Editing a nanobody against CutA

The target is the divalent-cation tolerance protein CutA from Hyphomicrobiales.

Target sequence: MELMQDESPDRLVCVQVTYADAKLARAVAKEIVEKRLAACVHQVRISSTYVWEGKVEEEAEHLLTAKTTMLRARDLETFIRANHPYDEPEFLVLPADAASEGYAKWVRESVA

Starting nanobody, numbered sequentially along the chain: EVQLVESGGGLVQAGGSLRLSCVASGIAVSKSNLAWYRQPPGNERDWVATILKGNTLYADSVKGRFTVSRDNAKNTLYLQMNSLEPEDTATYYCWDFGRKIWGQGTLVTVSS

A model of the two together, with the target as the first chain:
């Protein structure tokens, strides 16, 4: 198990972003991996509840969780802003405290 | 009042081409994130393509055959469809992500 340093550019992170459409989300996920912005992108159908314009909204959405490094997360943010239909999309970077050494190596090599 | 009006559908032979139009009012096409969807007979709406401020994304089934473009002077979104296949038969809809509105649709029938 590798313990991650807080500000290391090669620290593993998960990046979360949501899309309303499953196939659009898949198309984005493919581009993320093809451009080496993440090693892997998980896609999960979710139910979202939030307030929009004074009203509680409930919607089915698609959550992408991208496995990448802290450094590549900056490039991924630029990509997502150009490839997202919302002006302010969900974009959360969740740094890993630790990862298995083989997995961390694979992620870093995939996004190099 | 925001409206999207699709036109240009019709009957076309397999291998042929057709250009669809989506004329917008109440929003500026140049500043909007827009999509084309299609609904094949007896099926749910299916994502075709999305045009964003910085990029255009296509479903795998249409990539290389369909092109989305804007004409800002006419406030119109286009879908150029080439090398049409019978599986492209559907009602085609324009969608605005910002206002969450659909157009009324235009029918495309591709015969063998």
């Amino acid at each position: 198990m590798e313990l991650m340093q807080d500000e290391s550019p090669d620290r593993l992170v998960c990046v979360q972003v949501t899309y309303a459409d499953a196939k659009l989300a898949r198309a984005v996920a493919k581009e993320i991996v093809e451009k080496r912005l993440a090693a892997c992108v998980h896609q999960v159908r979710i139910s979202s509840t939030y307030v929009w314009e004074g009203k509680v909204e409930e919607e089915a959405e698609h959550l992408l969780t991208a496995k990448t490094t802290m450094l590549r997360a900056r490039d991924l943010e630029t990509f997502i802003r150009a490839n997202h239909p919302y002006d302010e999309p969900e974009f959360l970077v969740l740094p890993a405290d630790a990862a298995s050494e083989g997995y961390a190596k694979w992620v870093r090599e995939s996004v190099a | 009042e925001v409206q999207l009006v699709e036109s240009g559908g019709g009957l076309v032979q397999a291998g042929g081409s057709l250009r669809l139009s989506c004329v917008a009012s109440g929003i500026a096409v140049s500043k909007s994130n827009l999509a084309w969807y299609r609904q094949p007979p007896g099926n749910e709406r299916d994502w075709v393509a999305t045009i964003l401020k910085g990029n255009t994304l296509y479903a795998d089934s249409v990539k290389g055959r369909f092109t989305v473009s804007r004409d800002n002077a006419k406030n119109t979104l286009y879908l150029q469809m080439n090398s049409l296949e019978p599986e492209d038969t559907a009602t085609y809809y324009c969608w605005d992500f910002g206002r969450k509105i659909w157009g009324q649709g235009t029918l495309v029938t591709v015969s063998s």

All structures and binding outcomes here come from computation, and none has been measured.

1. Q: What do N55D and K100S do to the starting design, the first template? A: Predicted binding is far weaker. In the template, the binder's Asn55 in CDR2 hydrogen-bonds to target Asn83, and Lys100 in CDR3 forms a salt bridge with target Glu59. The mutant cannot be placed reliably. Serine cannot form that bridge, and aspartate may be repelled by nearby target Glu31, so either edit could be responsible.

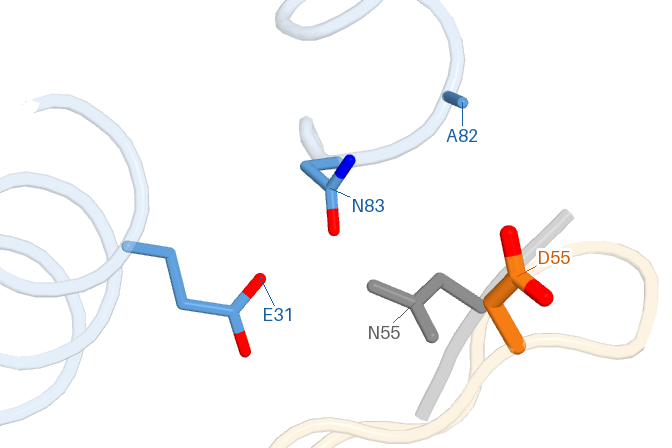
N55D near target Glu31, Ala82 and Asn83, with the mutant laid onto the earlier pose; old side chains are gray, new ones orange and target residues blue. Here and below, any dashes link polar atoms that lie close in one sampled model; a bond that most other predictions lack is treated as absent in the text.

2. Q: How does histidine fare at both positions, in N55H and K100H? A: This mutant ranks far worse. His55 still lies against target Asn83 but hydrogen-bonds to Glu31 instead. His100 gives up the salt bridge and only grazes target Tyr86. The binder's Tyr37 also loses its hydrogen bond to target Asp21, and Phe97 leaves target Leu24, suggesting a disturbance beyond the edited sites.

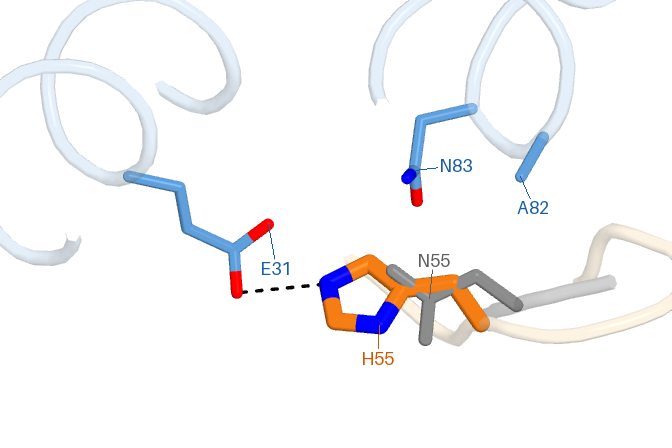
N55H beside target Glu31, Ala82 and Asn83.

3. Q: What follows from N33Y with F97R? A: Predicted affinity falls sharply. The template grips target Pro85 with Asn33 in CDR1, which hydrogen-bonds to its backbone, and with Phe97 in CDR3, which also touches target Leu24. No dependable pose emerges for the mutant. Tyrosine may be too bulky here, and arginine brings a charge to a nonpolar patch.

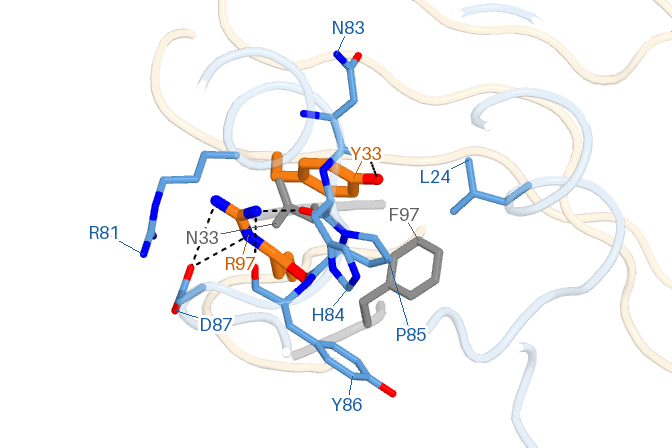
N33Y and F97R with the target's Leu24 and the stretch around Pro85.

4. Q: And if those positions take N33I and F97Q? A: By the model, the mutant is much less likely to bind. Ile33 rests on target Pro85, but its hydrocarbon side chain cannot hydrogen-bond. Gln97 touches target Pro85 and Tyr86 without holding Leu24, and the binder's Leu52 slips off Pro85. A looser fit around the proline is a plausible cause.

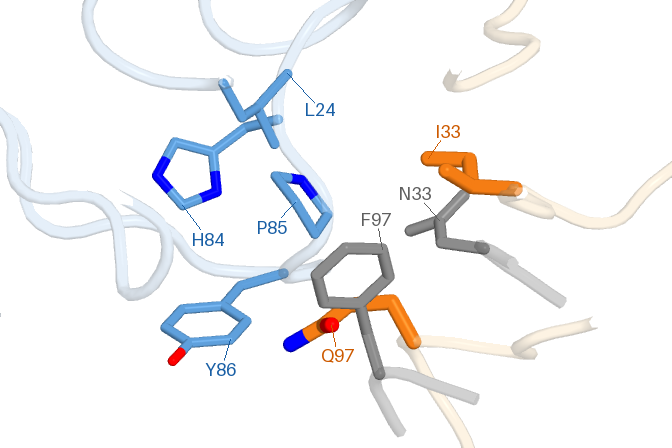
N33I and F97Q near target Leu24, His84, Pro85 and Tyr86.

5. Q: What happens with T50L, L52V and L57A, all in CDR2? A: The mutant ranks worse. Leu50 presses on target Leu24, which threonine only brushed, and Val52 adds target His84 to its contacts with Asn83 and Pro85. However, Ala57 loses leucine's hold on target Leu24 and Glu31. The binder's Asn55 shifts its hydrogen bond from target Asn83 to the Ala82 backbone, Phe97 leaves target Leu24, and Lys100 loses its salt bridge. The losses seem to outweigh the added packing.

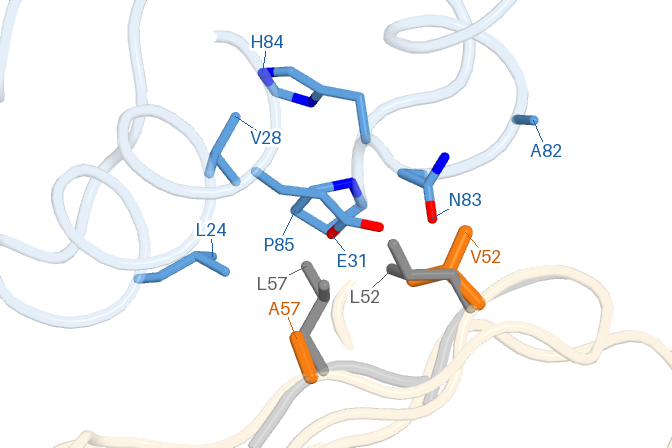
L52V and L57A among target Leu24, Glu31, Asn83, His84 and Pro85.

6. Q: How does the pair T50I and N55V compare with the template? A: It is predicted to bind much more weakly. The model finds no convincing placement, so the new contacts are unknown. Valine cannot reproduce the side-chain hydrogen bond to target Asn83, which may matter, and the larger isoleucine might also fit poorly beside target Leu24.

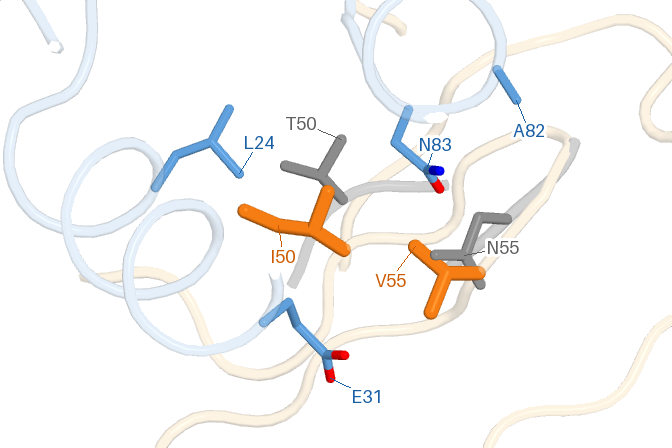
N55V and T50I with target Leu24, Glu31, Ala82 and Asn83.

7. Q: What is the effect of L52F and K53T in CDR2? A: Predicted affinity rises, and this mutant becomes the template. Leu52 touched target Asn83 and Pro85, whereas Phe52 covers His84 as well. Lys53 had only a marginal contact with target Asp87, and Thr53 has no lasting partner. Val52 also reached His84, so any benefit probably lies in how a broad, flat ring fits this loop, though the edits are not tested separately.

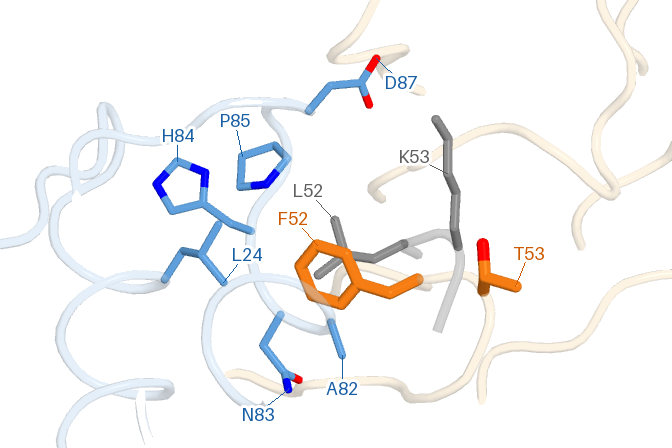
L52F and K53T beside target Asn83, His84, Pro85 and Asp87.

8. Q: Where do F52W, L57I and F97I leave the design? A: It ranks far below the template and has no trustworthy pose. The edits replace the binder's Phe52 on the target's Asn83 to Pro85 loop, Leu57 on target Val28 and Glu31, and Phe97 on target Pro85. All the replacements are hydrophobic, which suggests that size and shape matter as well.

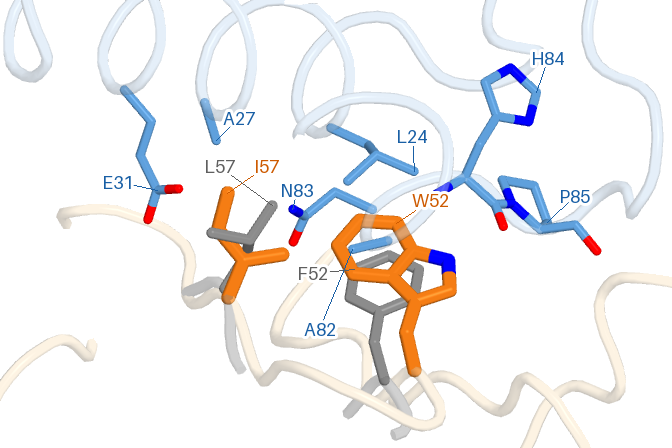
F52W and L57I near target Leu24, Ala27, Glu31 and Asn83 to Pro85.

9. Q: What about N33Q together with F52I? A: Predicted binding weakens greatly. Gln33 keeps the amide and still touches target Pro85, but the backbone hydrogen bond disappears, perhaps because the side chain is too long. Ile52 holds target Asn83 and His84 while losing Pro85. Added packing between the binder's Asn55 and target Asn83 does not appear to compensate.

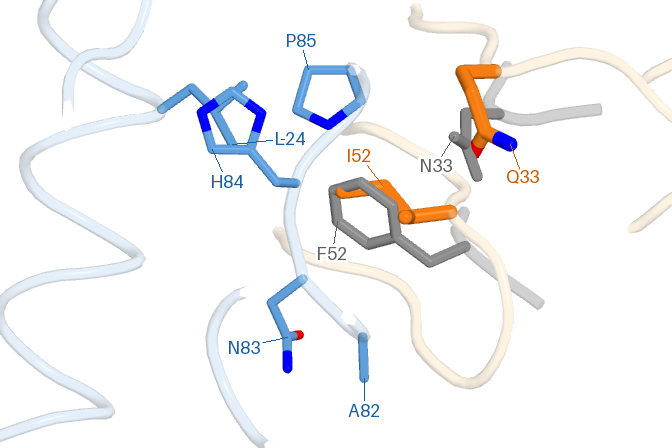
F52I and N33Q with target Asn83, His84 and Pro85.

10. Q: How do the CDR2 edits F52T and Y58M turn out? A: The model finds binding far less likely. Thr52 and the backbone of the binder's Gly54 both gain hydrogen bonds to the backbone of target Ala82, but position 52 now rests only on Asn83, leaving His84 and Pro85. Met58 skims target Ala27 just as tyrosine did. The new polar bonds seem a poor exchange for the ring's coverage.

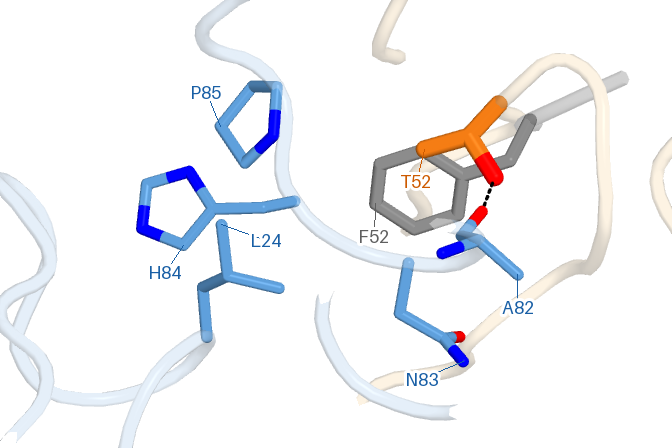
F52T beside target Ala82, Asn83, His84 and Pro85.

11. Q: What comes of N33F and F97M? A: There is a large drop in predicted affinity. Both new side chains contact target Pro85, as the old ones did, but Phe33 makes no hydrogen bond to its backbone. The binder's Leu57 also comes away from target Glu31. Simply touching the proline with nonpolar groups appears to be insufficient.

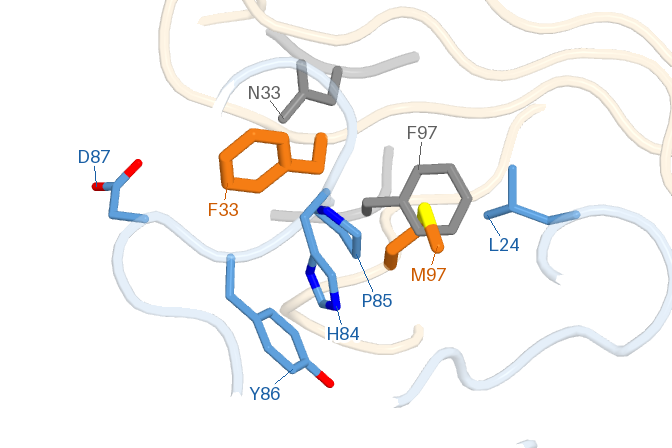
N33F and F97M near target Leu24, His84, Pro85 and Tyr86.

12. Q: How does a mutant with N55S, F97Y and R99N perform? A: It ranks better and is carried forward as the template. Ser55 preserves the hydrogen bond to target Asn83 with a smaller polar group, and Tyr97 keeps an aromatic ring on target Pro85. Position 99 in CDR3 has no persistent target contact before or after. The existing interactions survive, but they do not explain the gain.

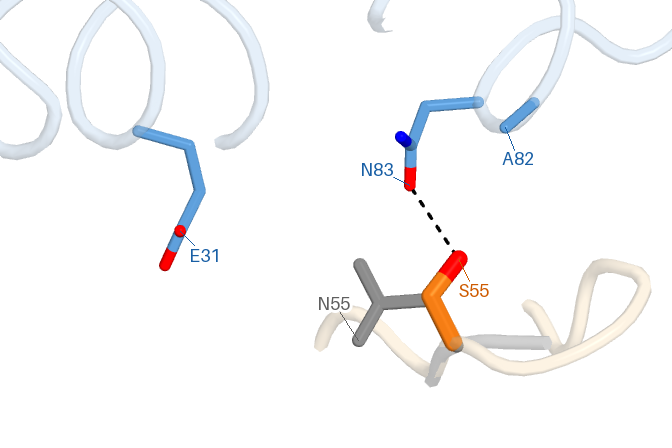
N55S with target Glu31, Ala82 and Asn83.

13. Q: What do G54E in CDR2 and G98K in CDR3 bring? A: Predicted binding is stronger, so the template now includes both. Neither position touches the target consistently, before or after, and the binder's Phe52 loses a contact it had with target Leu24. Replacing flexible glycines could steady the loops, but this is conjecture that the contacts cannot settle.

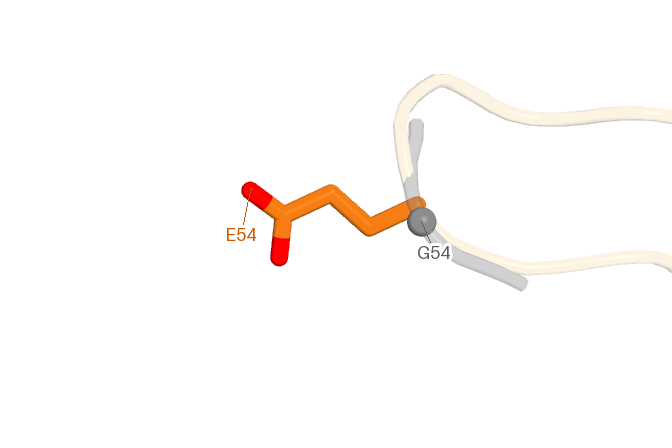
G54E, with no target residue close enough to be drawn.

14. Q: What results from N33V, T50A and L57M? A: Predicted affinity falls. Met57 keeps leucine's contacts with target Leu24, Val28 and Glu31 and extends to Ala27, Phe79 and Asn83. The binder's Phe52 also regains target Leu24, while Ala50 loses threonine's faint contact with it. Val33 sits on target Pro85 without the backbone hydrogen bond, a loss that may outweigh the wider packing. Methionine's own effect remains unknown.

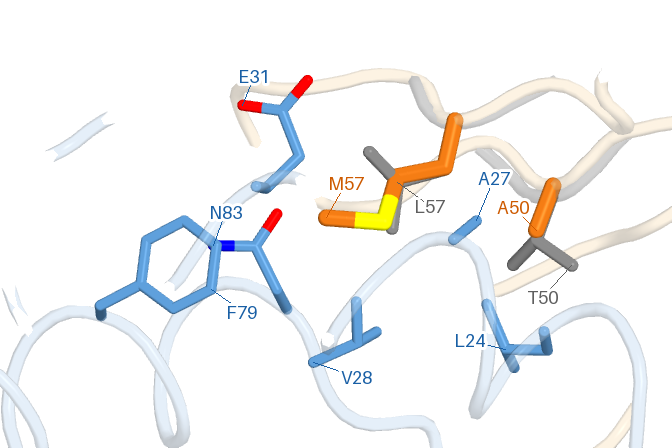
L57M and T50A among target Leu24, Ala27, Val28, Glu31, Phe79 and Asn83.

15. Q: How does CDR2 respond to T50N, S55E and L57I? A: The mutant ranks much worse. Glu55 trades the hydrogen bond to target Asn83 for a salt bridge with target Lys35, and it lies close to the similarly charged target Glu31. Ile57 touches target Ala27 in place of Leu24, Val28 and Glu31. Although Asn50 now presses on target Leu24 and Glu54 meets target Ala82, repulsion and lost packing probably dominate.

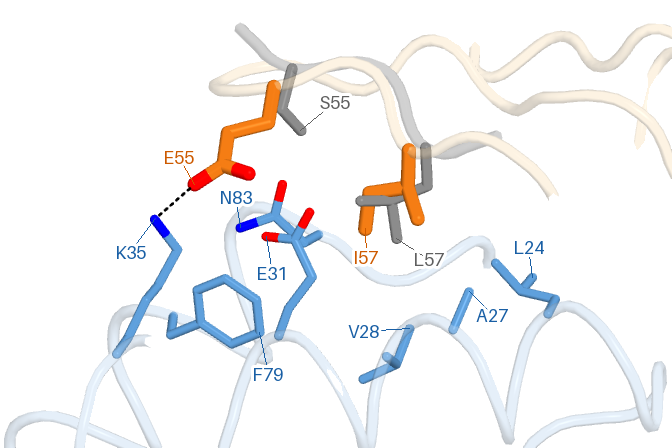
L57I and S55E near target Leu24, Ala27, Val28, Glu31, Lys35 and Asn83.

16. Q: What is the result of F52S with Y97F? A: By the model, binding becomes much less likely. Ser52 only grazes target Ala82 and Asn83, where phenylalanine covered Asn83 to Pro85, and the binder's Leu57 loses target Leu24 and Val28. Phe97 stays on target Pro85, as it did in earlier templates, so the missing ring at 52 is the likelier cause.

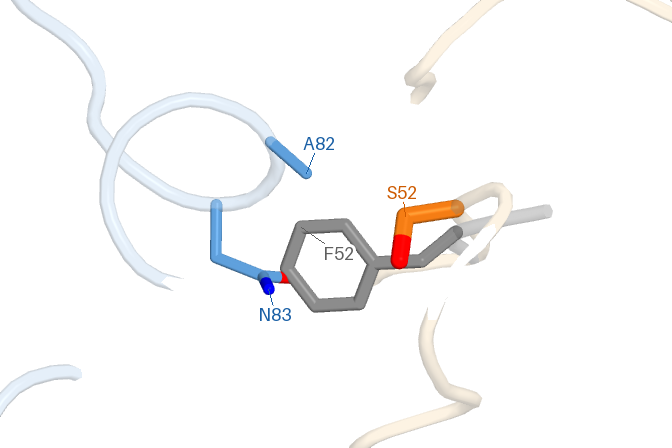
F52S beside target Ala82 and Asn83, with the old binder laid onto the new pose.

17. Q: What happens when F52I, L57A and Y97R are combined? A: Predicted binding is far weaker, and the mutant's position on the target is uncertain. The edits remove both aromatic rings that met target Pro85 and shorten the side chain that lay on target Leu24, Val28 and Glu31. Each appeared in an earlier lower-ranking mutant, though never alone.

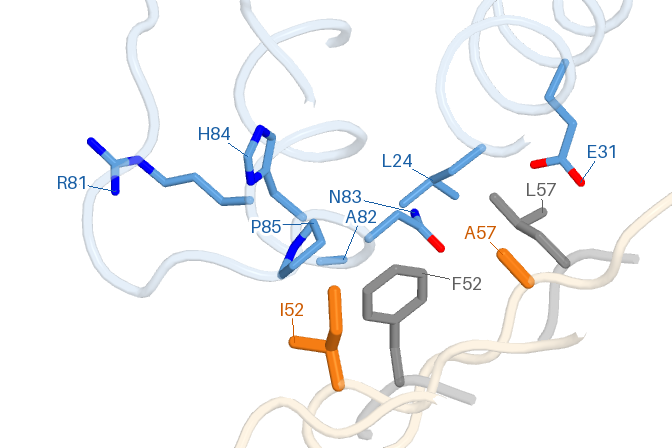
F52I and L57A with target Leu24, Glu31 and Asn83 to Pro85.

The best design overall is mutant 13, which carries L52F, K53T, G54E, N55S, F97Y, G98K and R99N. It ranks far better than the start, and its interface is predicted with confidence.

Final sequence: EVQLVESGGGLVQAGGSLRLSCVASGIAVSKSNLAWYRQPPGNERDWVATIFTESTLYADSVKGRFTVSRDNAKNTLYLQMNSLEPEDTATYYCWDYKNKIWGQGTLVTVSS

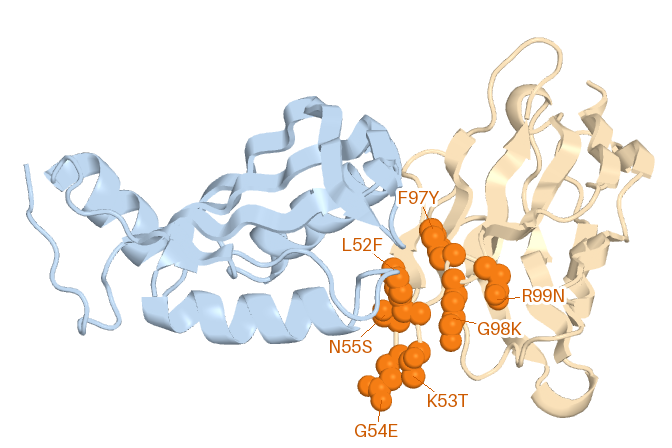
The whole final complex, with the target pale blue, the binder pale orange and side chains that differ from the start as orange spheres.

So what does CutA want from a binder? Because the edits always came in groups, preferences at single positions are inferences. At the target's Asn83 to Pro85 loop, the predictions favor phenylalanine at binder position 52 and an aromatic ring at 97, tyrosine in the best design. They also favor Asn33, the only residue tried there that is seen to hydrogen-bond to the Pro85 backbone, and a small, neutral polar residue at 55, serine or asparagine, bonding to target Asn83.

On the target's helix, the favored arrangement has the binder's Leu57 against Leu24, Val28 and Glu31, with threonine retained at 50. The unedited framework supplies the rest: Tyr37 hydrogen-bonds to target Asp21, Trp47 lies across target Asp21, Lys23, Leu24 and Ala27, and Asp46 and Asp60 form salt bridges with target Lys23 and Lys30, respectively.

The predictions argue against replacing Asn33, exchanging Phe52 for a smaller residue or tryptophan, putting an acid at 55 near target Glu31, using alanine or isoleucine at 57, and giving up the ring at 97. In these models, new contacts do not make up for losing the close fit and hydrogen bonds at the target's Asn83 to Pro85 loop.